# Editing a helical minibinder against a poly(A) polymerase

The starting design is a 90-residue minibinder with three helices. It lays the first and third against a mostly helical surface of its target, a poly(A) polymerase from Oscillospiraceae, whose sequence here may represent just one domain. All structures and changes in binding described below come from computation, and none has been checked by experiment.

Target sequence: MKLYHFTVGELAALMERVKGNVALIMEDGVAFAINSKLSQLYALRMLMNQSPDGYLSPELRVEDPKDRELILSYLMQRCSRVSGWAS

Starting design: ESKWQAFKRFIDSILKILESLKESAREFAKKNGKKNLKEFLKVLSKAVSKVIRKYVREASRIFGFDEEFMFRYFMEAMEEVLEEILEEFQ

Structure prediction before any mutation:
Amino acid sequence: MKLYHFTVGELAALMERVKGNVALIMEDGVAFAINSKLSQLYALRMLMNQSPDGYLSPELRVEDPKDRELILSYLMQRCSRVSGWAS
Amino acid sequence: ESKWQAFKRFIDSILKILESLKESAREFAKKNGKKNLKEFLKVLSKAVSKVIRKYVREASRIFGFDEEFMFRYFMEAMEEVLEEILEEFQ
């Protein structure tokens, strides 16, 4: 699943809530597991090096269906906040 | 320099510190084998944790993150590096 324009804080909050296996899909299609704090730091550096503006757009493989639903619920909630920005 | 660039440098600095820890531990293990490896890692990790604390304290003031949360996060990452070394040289 692809996330769009997430801050580091938003990604960190999601990663604290997910319980199953998660991997970052790299440009060559290789999955890089991000289940540990060390692996998350390496993933963050890679994403930050490709981001000019402080927003991250990772492609994630989320193996647990419950974790996918949690992320989708967050995305729907996030879209409601975006419409609030227009005010 | 933007806050984003400064934050990127902070993360990069933490990773460089952890990579230096790993390199120092490997050099010790190559020269001395398994002998005293655990004790060397204890001494090395204590020294590294003080450096990381200093960086995290500065970052918490600049970026507004919780100092203790971020420090524990990096200490967990450091423990993973130490486990990798111990596993590699048993």

On binder helix 1, Trp4, Phe7, Lys8 and Ile11 gather around target Met48. Further along, binder Leu15 rests against target Leu41, Tyr42 and Arg45, while binder Asp12 and Glu19 form salt bridges with that arginine. Helix 3 brings binder Tyr73 and Phe74 to target Leu41, and binder Glu76, Ala77, Glu80 and Val81 cover the area around target Lys37 and Leu38.

Each mutant is made from the best design so far, called the reference, and compared with it. The starting design is the first reference.

## Tyr73Phe and Phe74Pro

The mutant with Tyr73Phe and Phe74Pro is disfavored by the calculation. Binder Phe73 still lies against target Lys37 and Leu41, but without a hydroxyl it cannot hydrogen-bond to target Gln40. Pro74 loses the contact that the old ring makes with target Leu41. Proline also lacks the backbone NH that a helix needs, so it may distort helix 3. Neither edit is kept.

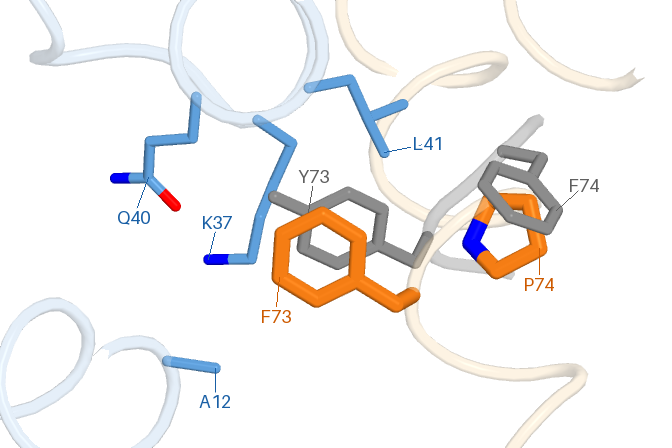
Tyr73Phe and Phe74Pro, with old side chains in gray, new ones in orange, and target Ala12, Lys37, Gln40 and Leu41 in blue. Only one of the repeated predictions is pictured each time, with dashes for its possible hydrogen bonds; some don't hold up in repeat predictions, and the text doesn't count them.

## Leu15Trp and Phe74Met

Combining Leu15Trp with Phe74Met gives a much poorer predicted binder. Binder Trp15 touches all of the leucine's partners and reaches target Leu38 too, while Met74 stays on target Leu41. However, the salt bridge from binder Glu19 to target Arg45 disappears. The bulky indole may crowd a site that leucine already fills, though replacing the ring at 74 could also matter. The reference stands.

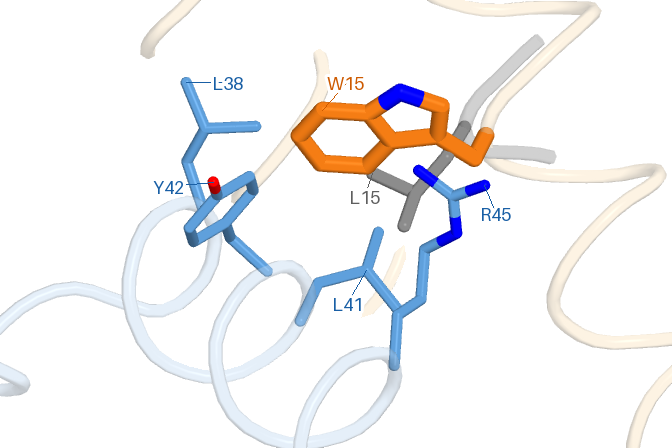
Leu15Trp beside target Leu38, Leu41, Tyr42 and Arg45.

## Lys8Glu and Tyr73Val

For Lys8Glu with Tyr73Val, the predicted effect is strongly negative. The mutant cannot be placed reliably on the target, so its contacts are unknown. In the reference, binder Lys8 donates a hydrogen bond to the backbone of target Met48, which a charged glutamate side chain cannot do. Valine likewise lacks the reach and hydroxyl that connect binder Tyr73 to target Gln40. Either loss could contribute, and both edits are dropped.

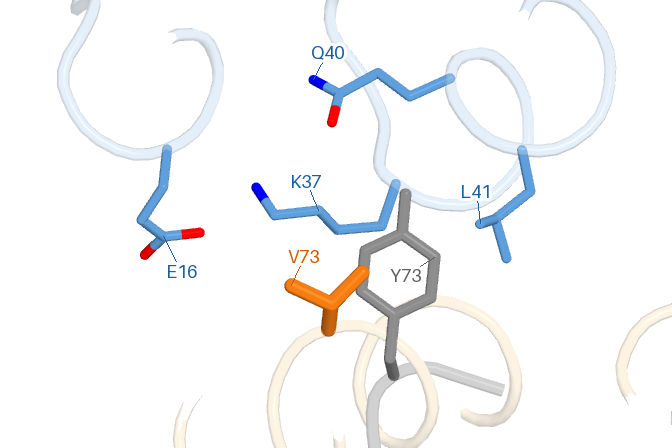
Tyr73Val with target Glu16, Lys37, Gln40 and Leu41.

## Glu80Leu and Val81Phe

The calculation heavily disfavors Glu80Leu with Val81Phe. Again there is no trustworthy arrangement of the complex, leaving only the old contacts as clues. Binder Glu80 hydrogen-bonds to target Ser36 and to the backbone of target Lys37 and Leu38. These last residues begin a helix, where exposed NH groups welcome a carboxylate, and leucine offers them no acceptor. Phenylalanine may also be too large for the place binder Val81 occupies against target Leu38. The reference is unchanged.

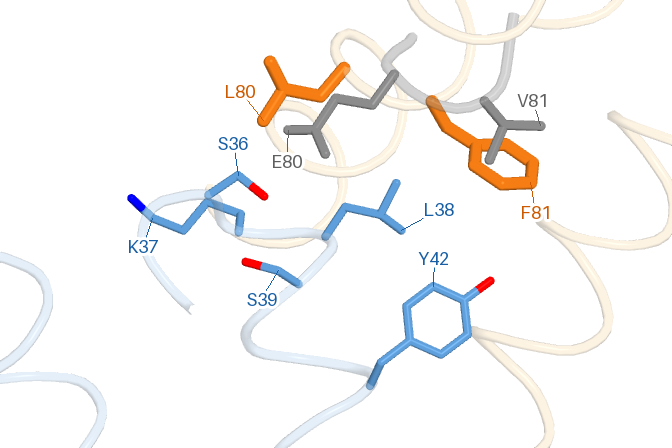
Glu80Leu and Val81Phe with target Ser36, Lys37, Leu38, Ser39 and Tyr42.

## Lys8Ala and Leu15Tyr

Lys8Ala and Leu15Tyr together make a far poorer predicted binder. Its position on the target is too uncertain for contacts to be read. Alanine removes the long side chain with which binder Lys8 engages target Met48. Tyrosine, like tryptophan earlier, puts a large ring where binder Leu15 meets target Leu41, Tyr42 and Arg45. Crowding would fit both results, but neither edit at 15 is tested alone. The pair is set aside.

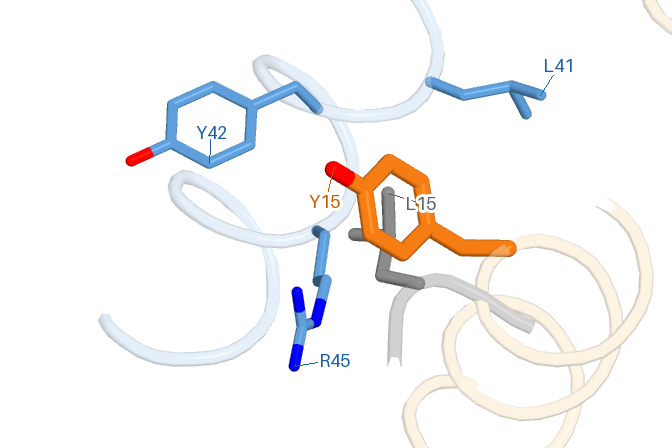
Leu15Tyr with target Leu41, Tyr42 and Arg45.

## Lys8Pro and Glu80Val

Lys8Pro with Glu80Val has a large negative predicted effect. Binder Pro8 still touches target Met48, and binder Val80 touches target Ser36 and Leu38, but the hydrogen bonds from both positions are gone. Binder Trp4 also loses its hold on target Val8, Met48 and Ser51, suggesting that proline disturbs the start of helix 1. Neither edit goes forward.

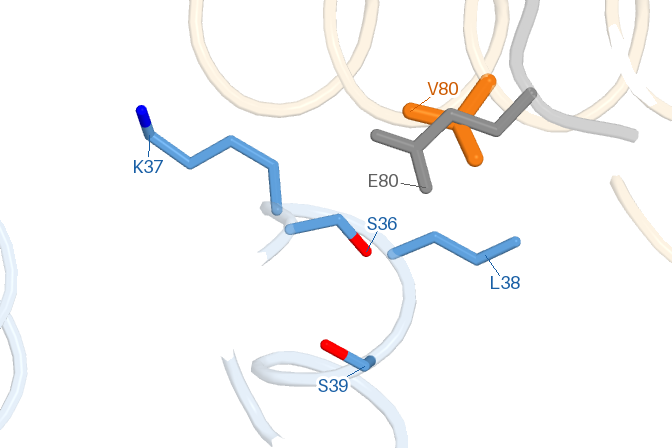
Glu80Val near target Ser36, Lys37, Leu38 and Ser39.

## Trp4Phe and Glu80Asp

The mutant with Trp4Phe and Glu80Asp is favored by the calculation. Binder Phe4 rests on target Met48, Ser51 and Gly54, giving up the tryptophan's contacts with target Val8 and Leu56 and its hydrogen bond to the Ser51 backbone. Nearby, binder Phe7 gains a contact with target Trp85, and binder Lys8 a hydrogen bond to target Asn49.

Binder Asp80 no longer bonds to target Ser36 but keeps the backbone bonds to Lys37 and Leu38. The shorter acid may cap this target helix with less flexibility to lose, although the credit cannot be divided between the edits. Both are carried into the new reference.

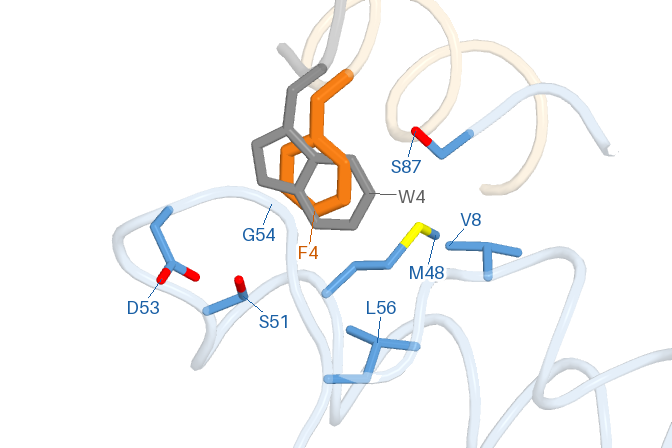
Trp4Phe among target residues including Val8, Met48, Ser51, Gly54 and Leu56.

## Phe69Trp and Tyr73Phe

Adding Phe69Trp and Tyr73Phe yields a better predicted binder. Where binder Phe69 touches target Glu16, the broader tryptophan also reaches target Ala12. Binder Phe73 stays against target Lys37 and Leu41 without the hydrogen bond to Gln40. Binder Phe7 and Met70 leave target Trp85, and binder Glu76 loses its salt bridge to target Lys37.

Extra nonpolar coverage may outweigh these losses. Because Tyr73Phe also appears in the first mutant, this result casts suspicion on the proline there. The mutant becomes the reference.

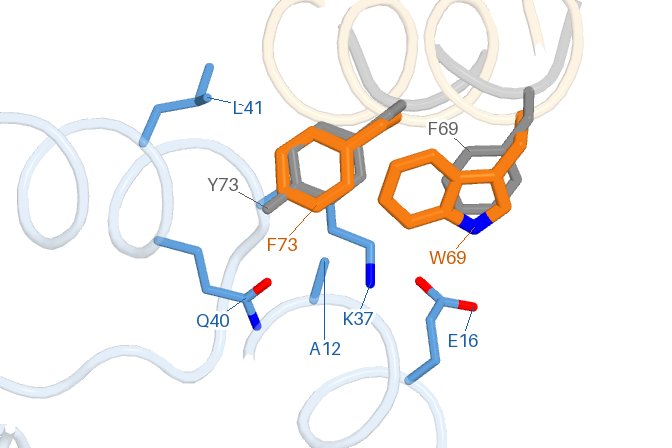
Tyr73Phe and Phe69Trp with target Ala12, Glu16, Lys37, Gln40 and Leu41.

## Phe74Ala and Val81Ala

The predicted effect of Phe74Ala with Val81Ala is negative. Binder Ala74 loses the ring's contact with target Leu41, and binder Ala81 only grazes target Leu38, where valine sits snugly. Alanine suits helices, so reduced coverage of these leucines is a likelier explanation than a damaged backbone. Both edits are dropped.

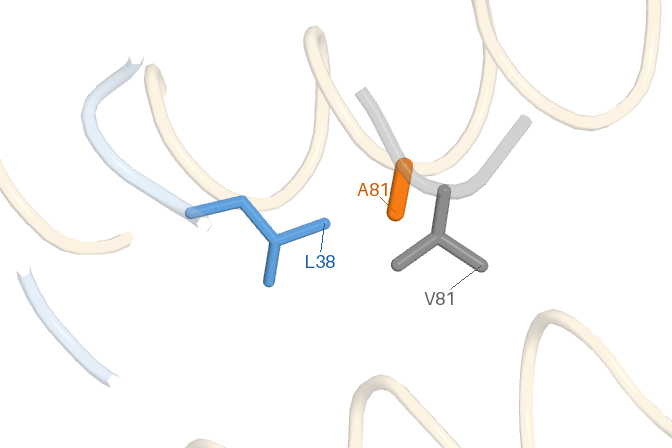
Val81Ala beside target Leu38.

## Phe7Leu and Glu84Val

Phe7Leu with Glu84Val leaves predicted binding about the same. Binder Leu7 preserves the contacts with target Val8 and Met48, suggesting that a nonpolar side chain here need not be aromatic. Binder Glu84 only brushes target Leu38, so little changes when valine makes no lasting contact. Binder Ile11 loses its packing while polar contacts form elsewhere, perhaps in compensation. The reference is retained.

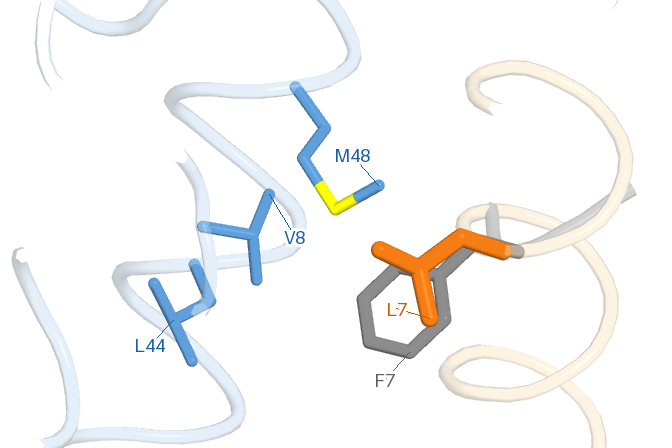
Phe7Leu with target Val8, Leu44 and Met48.

## Phe4Met and Val81Ala

With Phe4Met and Val81Ala, the design is a poorer predicted binder. Binder Met4 keeps target Met48 and Gly54 but loses Ser51, and binder Ala81 again scarcely reaches target Leu38. A flexible chain may fit the target loop less well than a flat ring does. Neither edit is adopted.

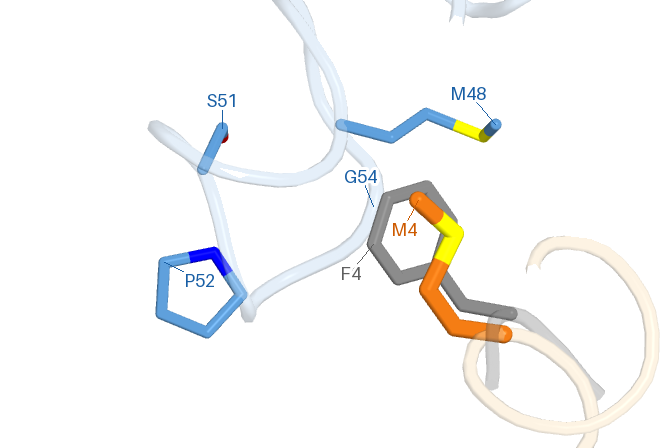
Phe4Met near target Met48, Ser51, Pro52 and Gly54.

## Ile17Val and Val81Ala

The predicted effect of Ile17Val with Val81Ala is roughly neutral. Binder position 17 has no stable target contact with either side chain, and the alanine loosens the contact with target Leu38 as before. Unless the edits offset each other, Val81Ala costs little, which points toward Phe74Ala and Phe4Met as the main liabilities in its earlier pairings. The reference stays.

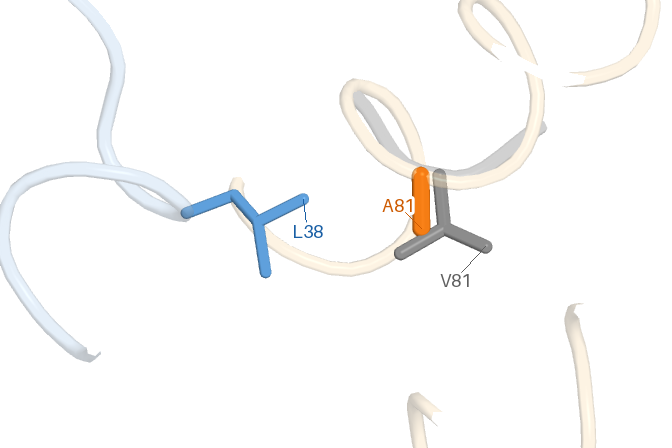
Val81Ala and target Leu38.

## Lys22Met and Val51Ile

Lys22Met with Val51Ile is neither favored nor disfavored to any clear degree. Binder position 22 lies on helix 1 and position 51 on helix 2, and neither consistently meets the target before or after editing. That probably explains the indifference, and the edits are not kept.

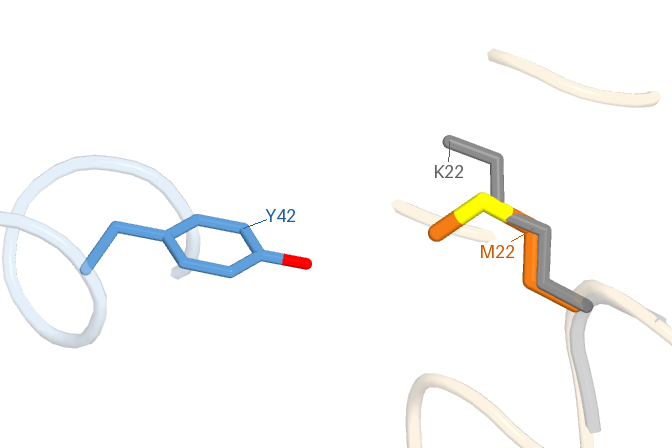
Lys22Met with target Tyr42.

## Phe7Lys and Phe73Tyr

The calculation disfavors Phe7Lys with Phe73Tyr. Binder Lys7 loses target Val8 and hardly touches Met48, while binder Ile11 comes off target Leu44 and Met48. Binder Tyr73 regains its hydrogen bond to target Gln40 and adds a contact with Ala12. Binder Glu76 recovers its salt bridge but also sits near the like-charged target Glu16. Since leucine appears tolerated at 7, placing a charge on this nonpolar patch is a plausible cause. The pair is discarded.

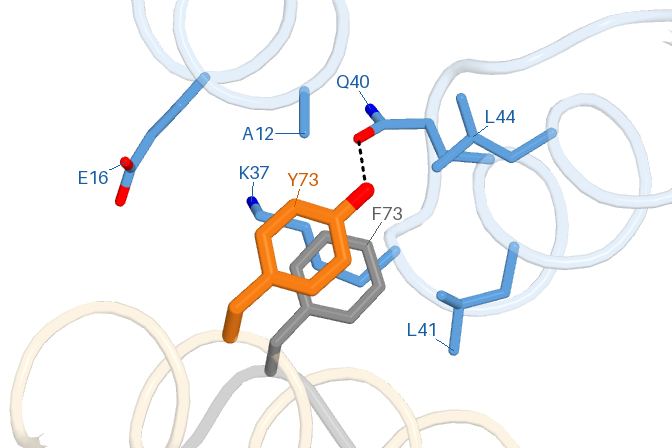
Phe73Tyr with target Ala12, Glu16, Lys37, Gln40, Leu41 and Leu44.

## Asn36Gly and Lys38Arg

Asn36Gly and Lys38Arg give a comparable predicted binder. These binder positions, in a loop and on helix 2 respectively, stay clear of the target in both versions. A hydrogen bond appears between binder Trp69 and target Glu16 with no evident benefit, and the reference holds.

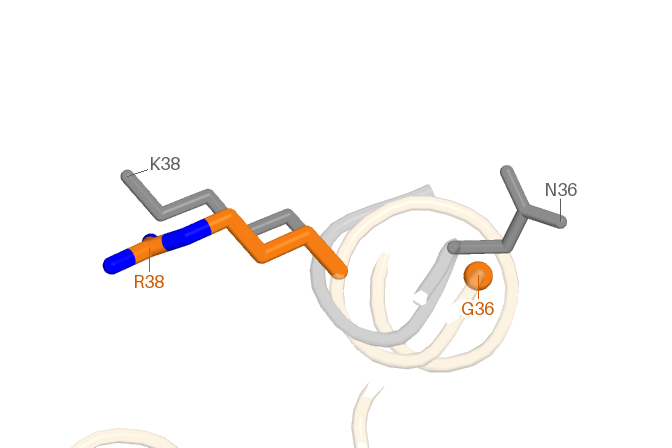
Asn36Gly and Lys38Arg, with no target residue near enough to be drawn.

## Ile11Tyr and Ala77Gly

Ile11Tyr with Ala77Gly is strongly disfavored by the calculation. Binder Tyr11 keeps target Met48, trades Leu44 for Leu41 and Arg45, and hydrogen-bonds to the Leu41 backbone. Binder Gly77 only skims target Lys37, Leu38 and Leu41, whereas alanine sits firmly against the first two. Binder Trp69 also loses target Glu16. The larger ring may shift the interface, and glycine may both leave a gap and loosen helix 3. Neither is carried forward.

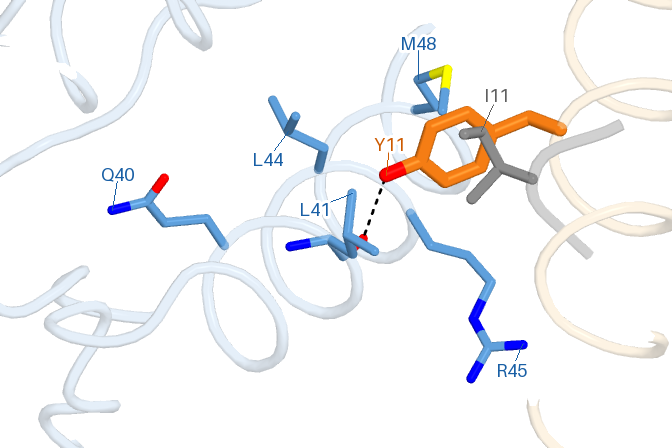
Ile11Tyr among target Gln40, Leu41, Leu44, Arg45 and Met48.

## Phe4Val and Phe73Tyr

For Phe4Val with Phe73Tyr, the predicted effect is sharply negative. Binder Val4 touches target Asp53 and Gly54 but no longer Met48 or Ser51, and binder Ile11 also loses target Met48. Binder Tyr73 restores the hydrogen bond to target Gln40. Uncovering the methionine is a plausible cause, though a cost from the tyrosine cannot be excluded. The reference remains in place.

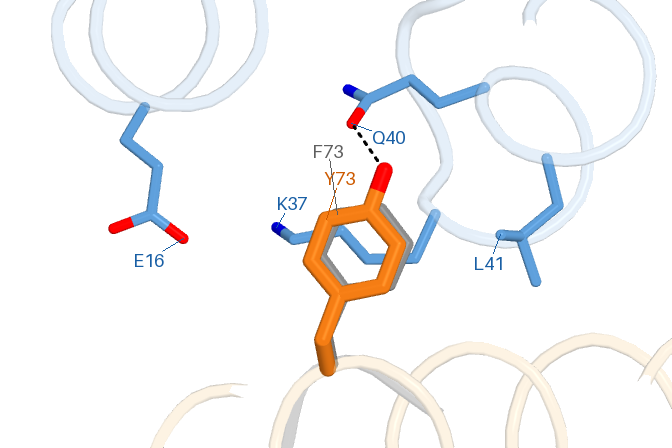
Phe73Tyr beside target Glu16, Lys37, Gln40 and Leu41.

## The final design: Trp4Phe, Phe69Trp, Tyr73Phe and Glu80Asp

The best design overall combines Trp4Phe and Glu80Asp with Phe69Trp and Tyr73Phe. It is a far better predicted binder than the starting design, and its interface is modelled with confidence.

Final design: ESKFQAFKRFIDSILKILESLKESAREFAKKNGKKNLKEFLKVLSKAVSKVIRKYVREASRIFGFDEEWMFRFFMEAMEDVLEEILEEFQ

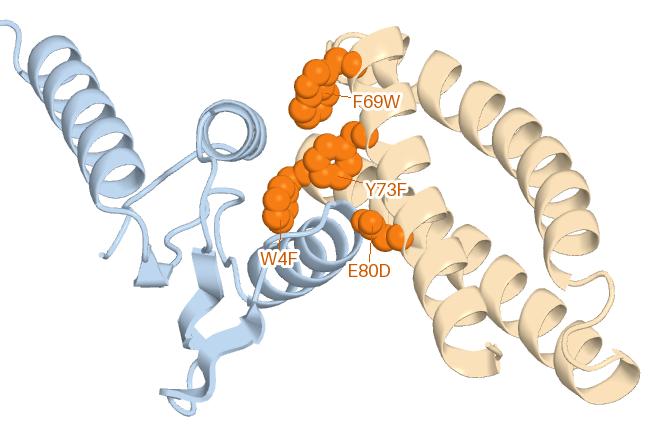
The whole final complex, with the target in pale blue, the binder in pale orange and the side chains that differ from the start as orange spheres.

## What this target wants from a binder

The predictions favor well-fitted nonpolar side chains over target Leu38, Leu41 and Met48, with polar contacts around them. Because every mutant carries two edits, preferences at single positions are inferences.

On binder helix 1, the favored pattern is phenylalanine at 4, phenylalanine or leucine at 7, and the aliphatic Ile11 and Leu15. Alongside these, binder Lys8 hydrogen-bonds to target Asn49, and binder Glu19 pairs with target Arg45.

On binder helix 3, the predictions favor Trp69 over target Ala12 and Glu16, phenylalanines at 73 and 74 against target Leu41, and alanine at 77. Position 80 appears to need an acid, aspartate in the best design, to meet the backbone of target Lys37 and Leu38. Binder positions 81 and 84 seem more forgiving, and edits away from the interface make little predicted difference.

The calculations argue against proline or glycine within the contacting helices, large rings at 11 or 15, lysine at 7, loss of the ring at 4, 73 or 74, and a nonpolar residue at 80. Extra contacts alone do not make a better predicted binder if the new side chain disturbs the fit of its neighbors.